The binder covers a mostly helical face of the Gag protein from Ceratopteris richardii, where exposed aromatic rings alternate with polar side chains. Loops flank this surface, one of them rich in acidic residues.

Target sequence: MANTDGMSQIMSDKMEKTNPHAWRLRMTNFLMGKGYWKYIEGENENAPQLPERNQTTNELRAYEEWNQGAQKVMYWLFVSIQDSMIRHIQDAETPKEAWNSMKLQLKNELHTLEKKGMSTSD

The binder is a nanobody, numbered sequentially rather than by an antibody scheme, and it starts as: EVQLVESGGGLVQAGGSLRLSCAASGSTFISFQSRWYRQAPGKQRELVASISSRGRTVYVDSVKGRFTISRDNAENTLYLQMNSLKPEDTAVYYCWDTLAINFDVDYWGQGTQVTVSS

Modelled complex:
């Protein structure tokens, strides 16, 4: 899969990540454009079940296909954020979990900036 | 650039054990998942086991109860402990990791040969 233009834009947003709205918008559009948003919201939020016994070839293939797609989304999330934020997503079990952890951390940083701005208004 | 280097293979009698190792050259593991695959002659590469960053493991049927995947982040090493080996386990074994993923290039290394004699 050759793909450089969308990733260059994501890396540019990384340089501006104290603005969580810009990063969220660009990453959402990137994943939608690639057809991978379904790992964040949709039919691929969770891995297909792989039974402990009597696994079929089709079940193994579906599990591996999910893993390959999920790993691509995780890689794109890893490279789109500053190193200081990697700790917040490195333990995620799914891309949705990583996404939600990032949203929470960016929301907390934005809230902190807004409090500092409000404290100088008087 | 990261390369994954497998080692620990060899010739072993059925019922024996081997421990495979995988090291990342030039970097540390930063992993969503790490995995072992194997490929027997004339067959497609197949999943053997995976381990998540939280230590959750998945095994294919044919190795469950006999193989154990583990990762030591301090030593930057992925392991596969293989017990009760069978001739059917004969294959080249490969490791794989999220850090080694390049969606433009396949990073499969040379692997490590495991041969189980009857």
């Amino acid at each position: 899969m050759a793909n450089t233009d969308g990733m260059s834009q994501i890396m540019s947003d990384k340089m501006e990540k104290t603005n969580p709205h810009a990063w969220r918008l660009r990453m959402t559009n990137f994943l939608m454009g690639k057809g991978y948003w379904k790992y964040i919201e949709g039919e691929n939020e969770n891995a297909p079940q792989l039974p402990e016994r009597n696994q079929t070839t089709n079940e193994l293939r579906a599990y591996e296909e999910w893993n390959q797609g999920a790993q691509k989304v995780m890689y794109w999330l890893f490279v789109s954020i500053q190193d200081s934020m990697i700790r917040h997503i490195q333990d995620a079990e799914t891309p949705k979990e990583a996404w939600n952890s990032m949203k929470l951390q960016l929301k907390n940083e934005l809230h902190t900036l807004e409090k500092k701005g409000m404290s100088t208004s008087d | 650039e990261v390369q994954l280097v497998e080692s620990g293979g060899g010739l072993v009698q059925a019922g024996g054990s081997l421990r495979l190792s995988c090291a990342a050259s030039g970097s540390t593991f930063i992993s969503f998942q790490s995995r072992w695959y194997r490929q027997a002659p004339g067959k497609q590469r197949e999943l053997v086991a995976s381990i998540s960053s939280r230590g959750r493991t998945v095994y294919v049927d044919s190795v469950k109860g006999r193989f154990t995947i583990s990762r030591d982040n301090a030593e930057n090493t992925l392991y596969l402990q293989m017990n009760s080996l069978k001739p059917e386990d004969t294959a080249v074994y490969y490791c794989w990791d999220t850090l080694a993923i390049n969606f433009d290039v396949d990073y499969w290394g040379q692997g490590t040969q495991v041969t189980v004699s009857s």

All structures and binding effects here come from computation, not measurement. Each step adds mutations to the template, the best binder so far.

Step 1. In what direction, if any, would S50D, L99F and V105P move binding?

Prediction: Upward. In the binder's CDR2 loop, Ser50 only grazes target Tyr63, whereas Asp50 packs against it and forms a hydrogen bond, a natural role for a carboxylate. In CDR3, Phe99 reaches target Tyr75 and Phe78, ring against rings, where leucine has no lasting contact. Position 105 stays out of contact. Either new interaction could explain the gain, and all three mutations enter the template.

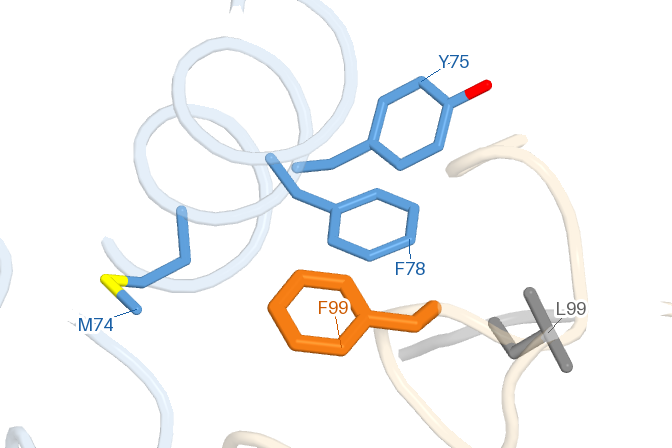
L99F, old side chain gray and new orange, beside target Met74, Tyr75 and Phe78 in blue. Dashes in these pictures mark polar contacts in a single prediction; the discussion ignores those that don't recur across predictions.

Step 2. R54L, T98Q and N102Y: keep or toss?

Prediction: Toss; binding worsens sharply. No reliable pose emerges. In the template, binder Arg54 forms a salt bridge with target Glu97, which leucine cannot do, while binder Thr98 and Asn102 both touch target Tyr75.

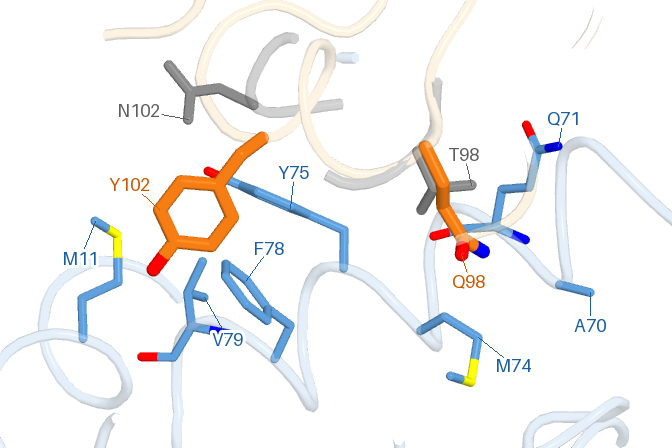
N102Y and T98Q overlaid on the template pose, near target Gln71 and Tyr75.

Step 3. Is the binder worse after V58W, F103Q and D104V?

Prediction: No, it binds about the same. At binder position 58, tryptophan trades valine's contact with target Tyr63 for target Leu50, Pro51, Gln55 and Leu60. Binder Gln103 keeps target Tyr75 but loses Lys72. Gains and losses may cancel, and the template stands.

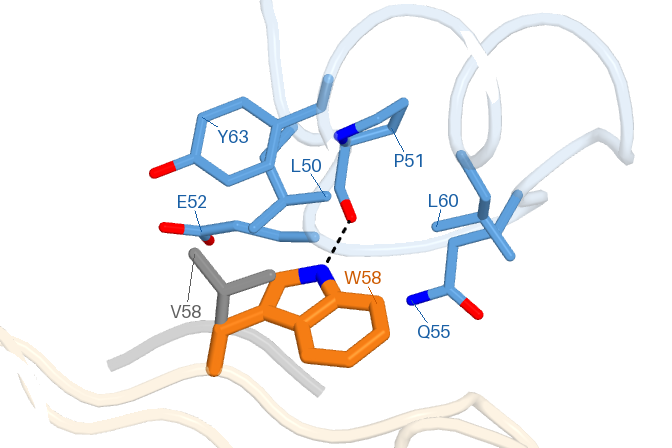
V58W among target Leu50, Pro51, Gln55, Leu60 and Tyr63.

Step 4. Would D50S, F99Y and P105T be worth keeping?

Prediction: No, binding declines. Binder Ser50 gives up the hydrogen bond to target Tyr63, and binder Tyr99 holds target Phe78 but not Tyr75. Eroding both contacts gained in step 1 is the likely cost.

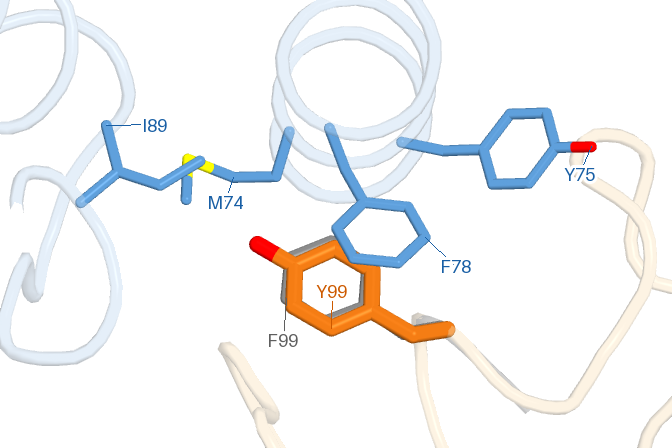
F99Y beside target Tyr75 and Phe78.

Step 5. Would you expect S31I, T98I and N102H to loosen the binder's hold?

Prediction: No, the hold is essentially unchanged. Binder position 31 still only brushes target Gln90. Binder Ile98 retains target Gln71 but drops Tyr75, which the binder's His102 still hydrogen-bonds, now through its backbone. These swaps seem tolerated but are not carried forward.

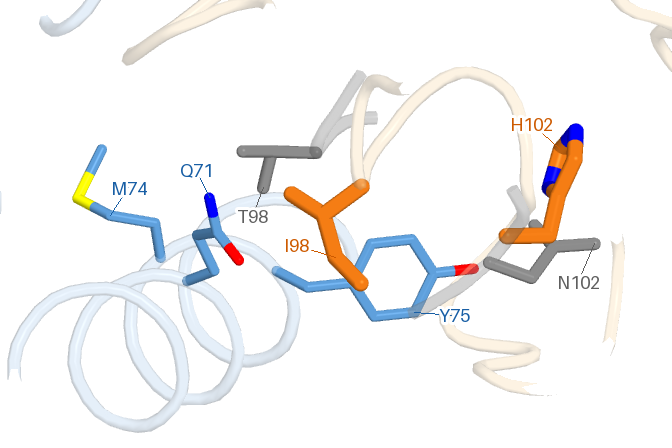
T98I and N102H near target Gln71 and Tyr75.

Step 6. In the model, do S52G, S53N and T98D tighten or loosen the complex?

Prediction: They loosen it. Without a hydroxyl, binder Gly52 loses the hydrogen bond to target Glu93, although binder Asn53 still bonds to that loop's backbone. Binder Asp98 leaves target Gln71 and Tyr75, perhaps because a charge suits that packing site poorly.

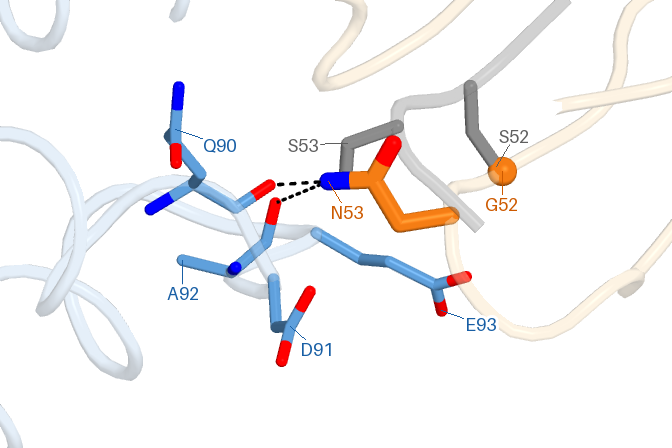
S53N and S52G by the target loop from Gln90 to Glu93.

Step 7. Which way, if any, would S31D, R56L and Y59S move binding?

Prediction: Steeply downward. The binder cannot be placed with confidence. Its Tyr59 bonds to target Gln55 through the backbone, which serine could also do, so suspicion falls more on losing the salt bridge from binder Arg56 to target Glu93.

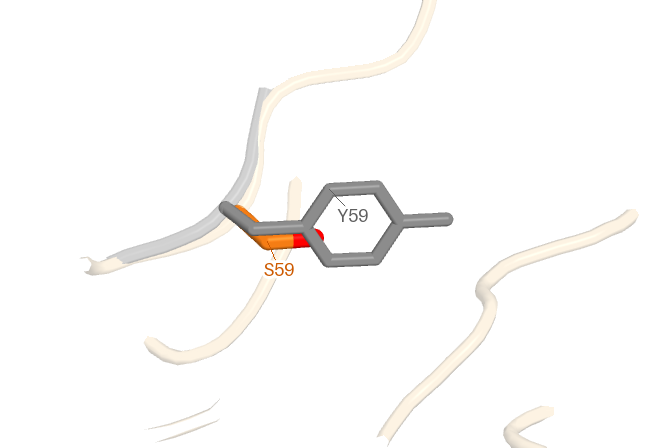
Y59S overlaid on the template pose, with no target residue close enough to draw.

Step 8. F32W, R54D and T98V: keep or toss?

Prediction: Toss; binding is far weaker. With no dependable pose, the template offers the only clues. Binder Phe32, in CDR1, nestles among target Ala70, Gln71 and Met74, where tryptophan may not fit, and R54D turns a negative charge toward acidic neighbors.

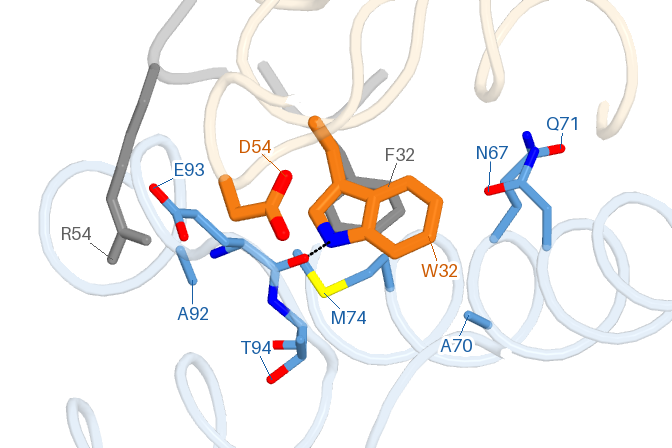
F32W and R54D with target Ala70, Gln71, Met74 and Glu93.

Step 9. Is the binder worse than the template after D50S, T98G and N102G?

Prediction: Yes, it binds worse. The hydrogen bond to target Tyr63 goes, and the two glycines surrender packing on target Gln71 and Tyr75 and a hydrogen bond to the latter. They may also make CDR3 floppier.

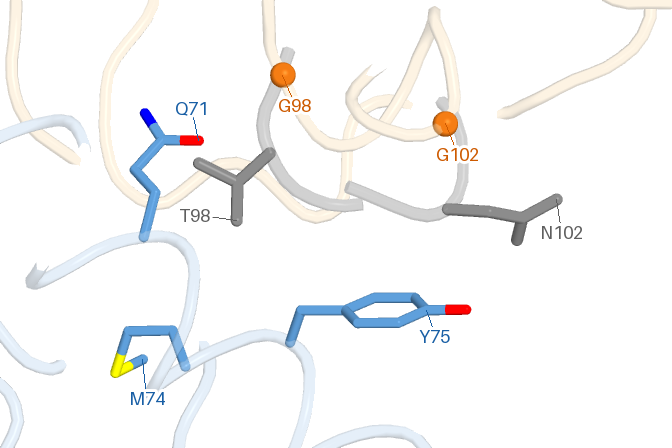
T98G and N102G opposite target Gln71 and Tyr75.

Step 10. If adopted, would S31N, F99K and N102V earn their place?

Prediction: No, binding falls. Binder Asn31 has no lasting contact, and Val102 touches target Tyr75 without the hydrogen bond. Binder Lys99 abandons target Tyr75 and Phe78, suggesting that a flexible, charged chain substitutes poorly for a ring.

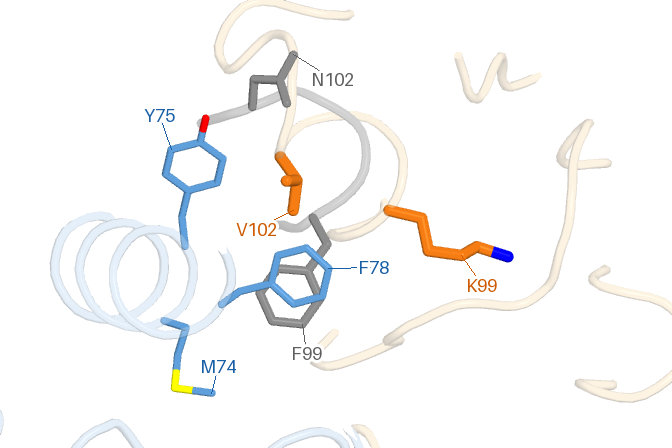
N102V and F99K near target Tyr75 and Phe78.

Step 11. Would you expect T28S, S31D and R54L to loosen the hold?

Prediction: Yes, it loosens. Binder positions 28 and 31 make little or no contact before or after. Binder Leu54 still lies against the acidic loop but lacks the salt bridge to target Glu97, the most plausible cause.

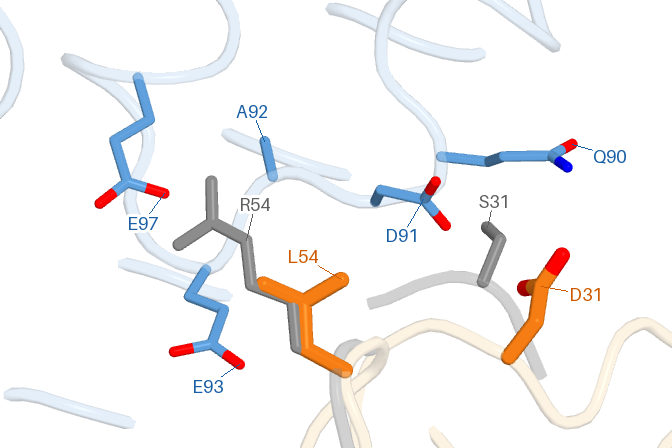
R54L and S31D with target Gln90, Asp91, Glu93 and Glu97.

Step 12. Do R54L, F99D and N102D tighten or loosen the modelled complex?

Prediction: They loosen it greatly. No trustworthy pose remains. The binder loses both the arginine that pairs with target Glu97 and the ring that meets target Tyr75 and Phe78, probably weakening two patches at once.

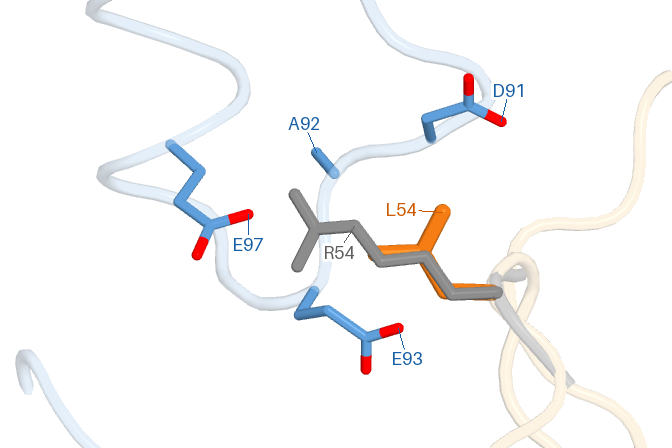
R54L overlaid on the template pose, near target Glu93 and Glu97.

Step 13. In what direction, if any, would D50S, T98K and N102G move binding?

Prediction: Far downward. The pose is too uncertain to read. This variant differs from step 9 only in having lysine rather than glycine at binder position 98, so a long, charged chain there appears worse than none.

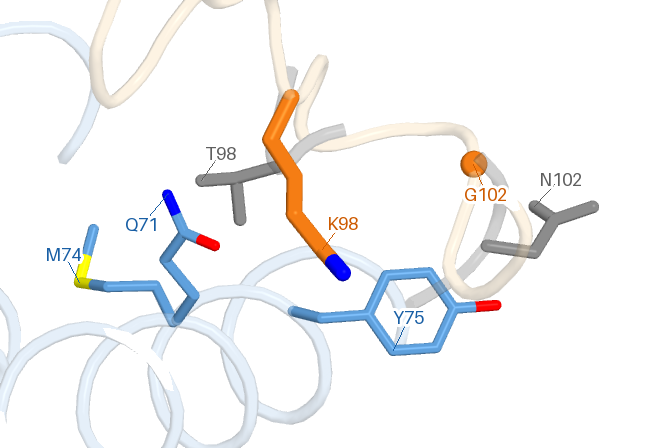
T98K and N102G near target Gln71, Met74 and Tyr75.

Step 14. D50S, Y59R and F103L: keep or toss?

Prediction: Toss; binding worsens. Binder Arg59 preserves the backbone bond to target Gln55, and binder Leu103 keeps target Lys72 and Tyr75 while adding Trp76. That points toward the lost bond between binder Asp50 and target Tyr63, though CDR1 contacts also shift.

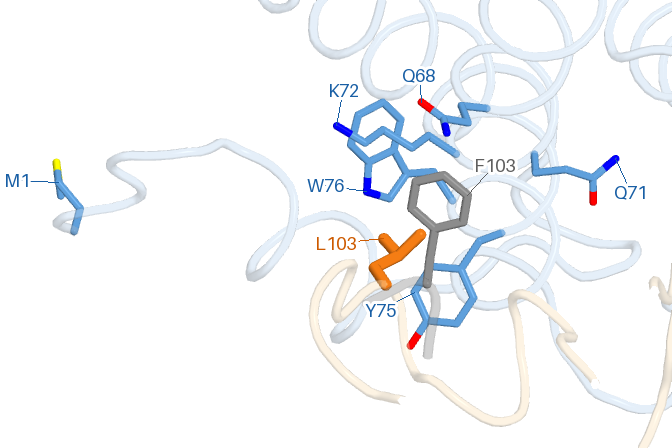
F103L beside target Lys72, Tyr75 and Trp76.

Step 15. Is the binder worse after R54L, T98N and P105T?

Prediction: Yes, much worse. No convincing pose is found. R54L again removes the partner of target Glu97, and replacing binder Thr98 may compound this by disturbing packing on target Gln71 and Tyr75.

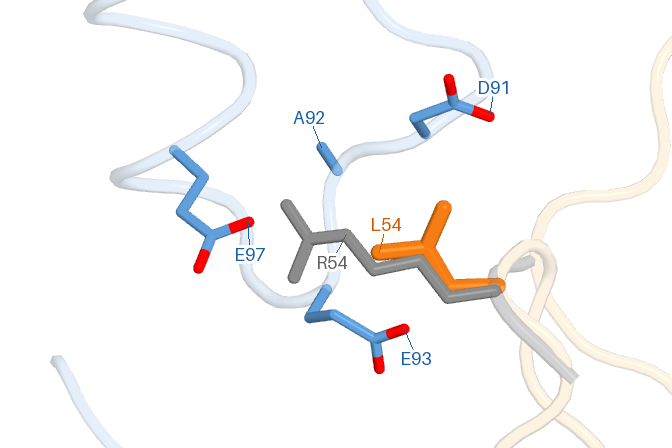
R54L superimposed on the template pose, by target Asp91, Glu93 and Glu97.

Step 16. Would F32V, T98A and F103N be worth adopting?

Prediction: No, binding declines. All three side chains shrink. Binder Val32 merely skims target Gln90 where phenylalanine packs broadly, binder Ala98 loses target Tyr75, and binder Asn103 loses target Lys72. Less buried surface is a reasonable explanation.

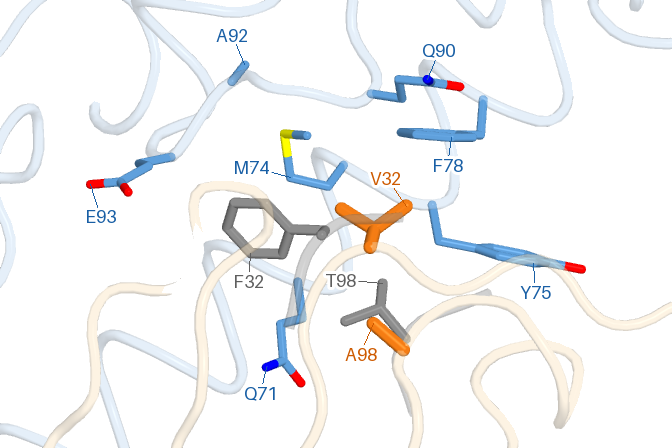
F32V and T98A with target Gln71, Met74, Tyr75 and Gln90.

Step 17. Would you expect D50I, F99Y and N102L to loosen the hold?

Prediction: Yes, considerably. Binder Ile50 and Leu102 still rest against target Tyr63 and Tyr75, respectively, but without hydrogen bonds, and binder Tyr99 hardly reaches target Phe78. Greasy contact alone seems insufficient for these target tyrosines.

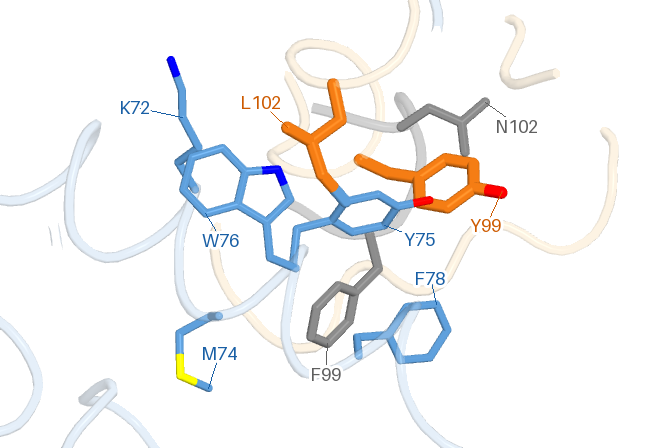
N102L and F99Y beside target Tyr75 and Phe78.

Step 18. In the model, do D50Y, V58I and W96L tighten or loosen the complex?

Prediction: They loosen it severely. The new contacts cannot be established. Binder positions 50 and 58 both meet target Tyr63 in the template, so enlarging them may crowd it, while W96L removes a ring that lies against target Gln71.

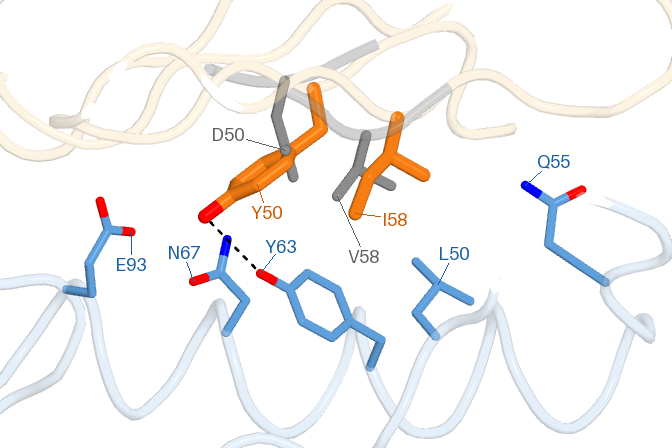
D50Y and V58I around target Tyr63.

Step 19. Which way, if any, would T28I, V58E and I101R move binding?

Prediction: Upward. Binder Glu58 leans on target Tyr63 as valine does, and binder positions 28 and 101 have no stable contact either way. Binder Phe32 shifts from target Gln71 and Glu93 toward Phe78, Ile89 and Gln90. The contacts do not clearly explain the gain, but all three mutations join the template.

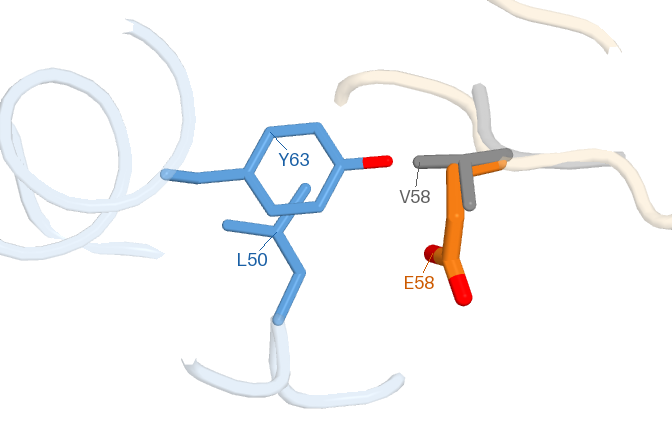
V58E near target Leu50 and Tyr63.

The best design overall combines S50D, L99F and V105P with T28I, V58E and I101R. It is predicted to bind better than the starting nanobody, with moderate confidence in its modelled interface.

Final sequence: EVQLVESGGGLVQAGGSLRLSCAASGSIFISFQSRWYRQAPGKQRELVADISSRGRTEYVDSVKGRFTISRDNAENTLYLQMNSLKPEDTAVYYCWDTFARNFDPDYWGQGTQVTVSS

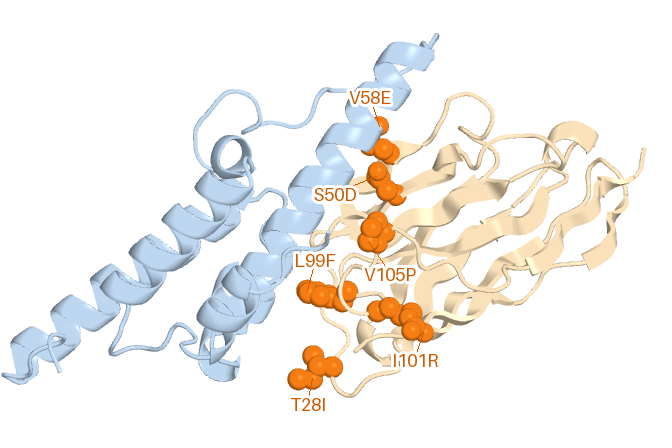
The final complex, target pale blue and binder pale orange, with side chains changed from the start as orange spheres.

So what does this target want? Mutations come in groups here, so individual roles are inferred. Against target Glu93 and Glu97, the predictions favor positive charge from binder Arg54 and Arg56, with binder Ser52 and Ser53 hydrogen-bonding to the acidic loop. For target Tyr63, they favor a compact hydrogen-bond acceptor, binder Asp50. Across target Met74, Tyr75 and Phe78, they favor phenylalanine at binder positions 32 and 99, supported by Thr98 and a hydrogen-bonding residue at 102.

Binder positions 58 and 103 appear more forgiving. The predictions argue against removing either CDR2 arginine, replacing binder Asp50, Phe32 or Phe99, or putting a charge at binder position 98 or 99.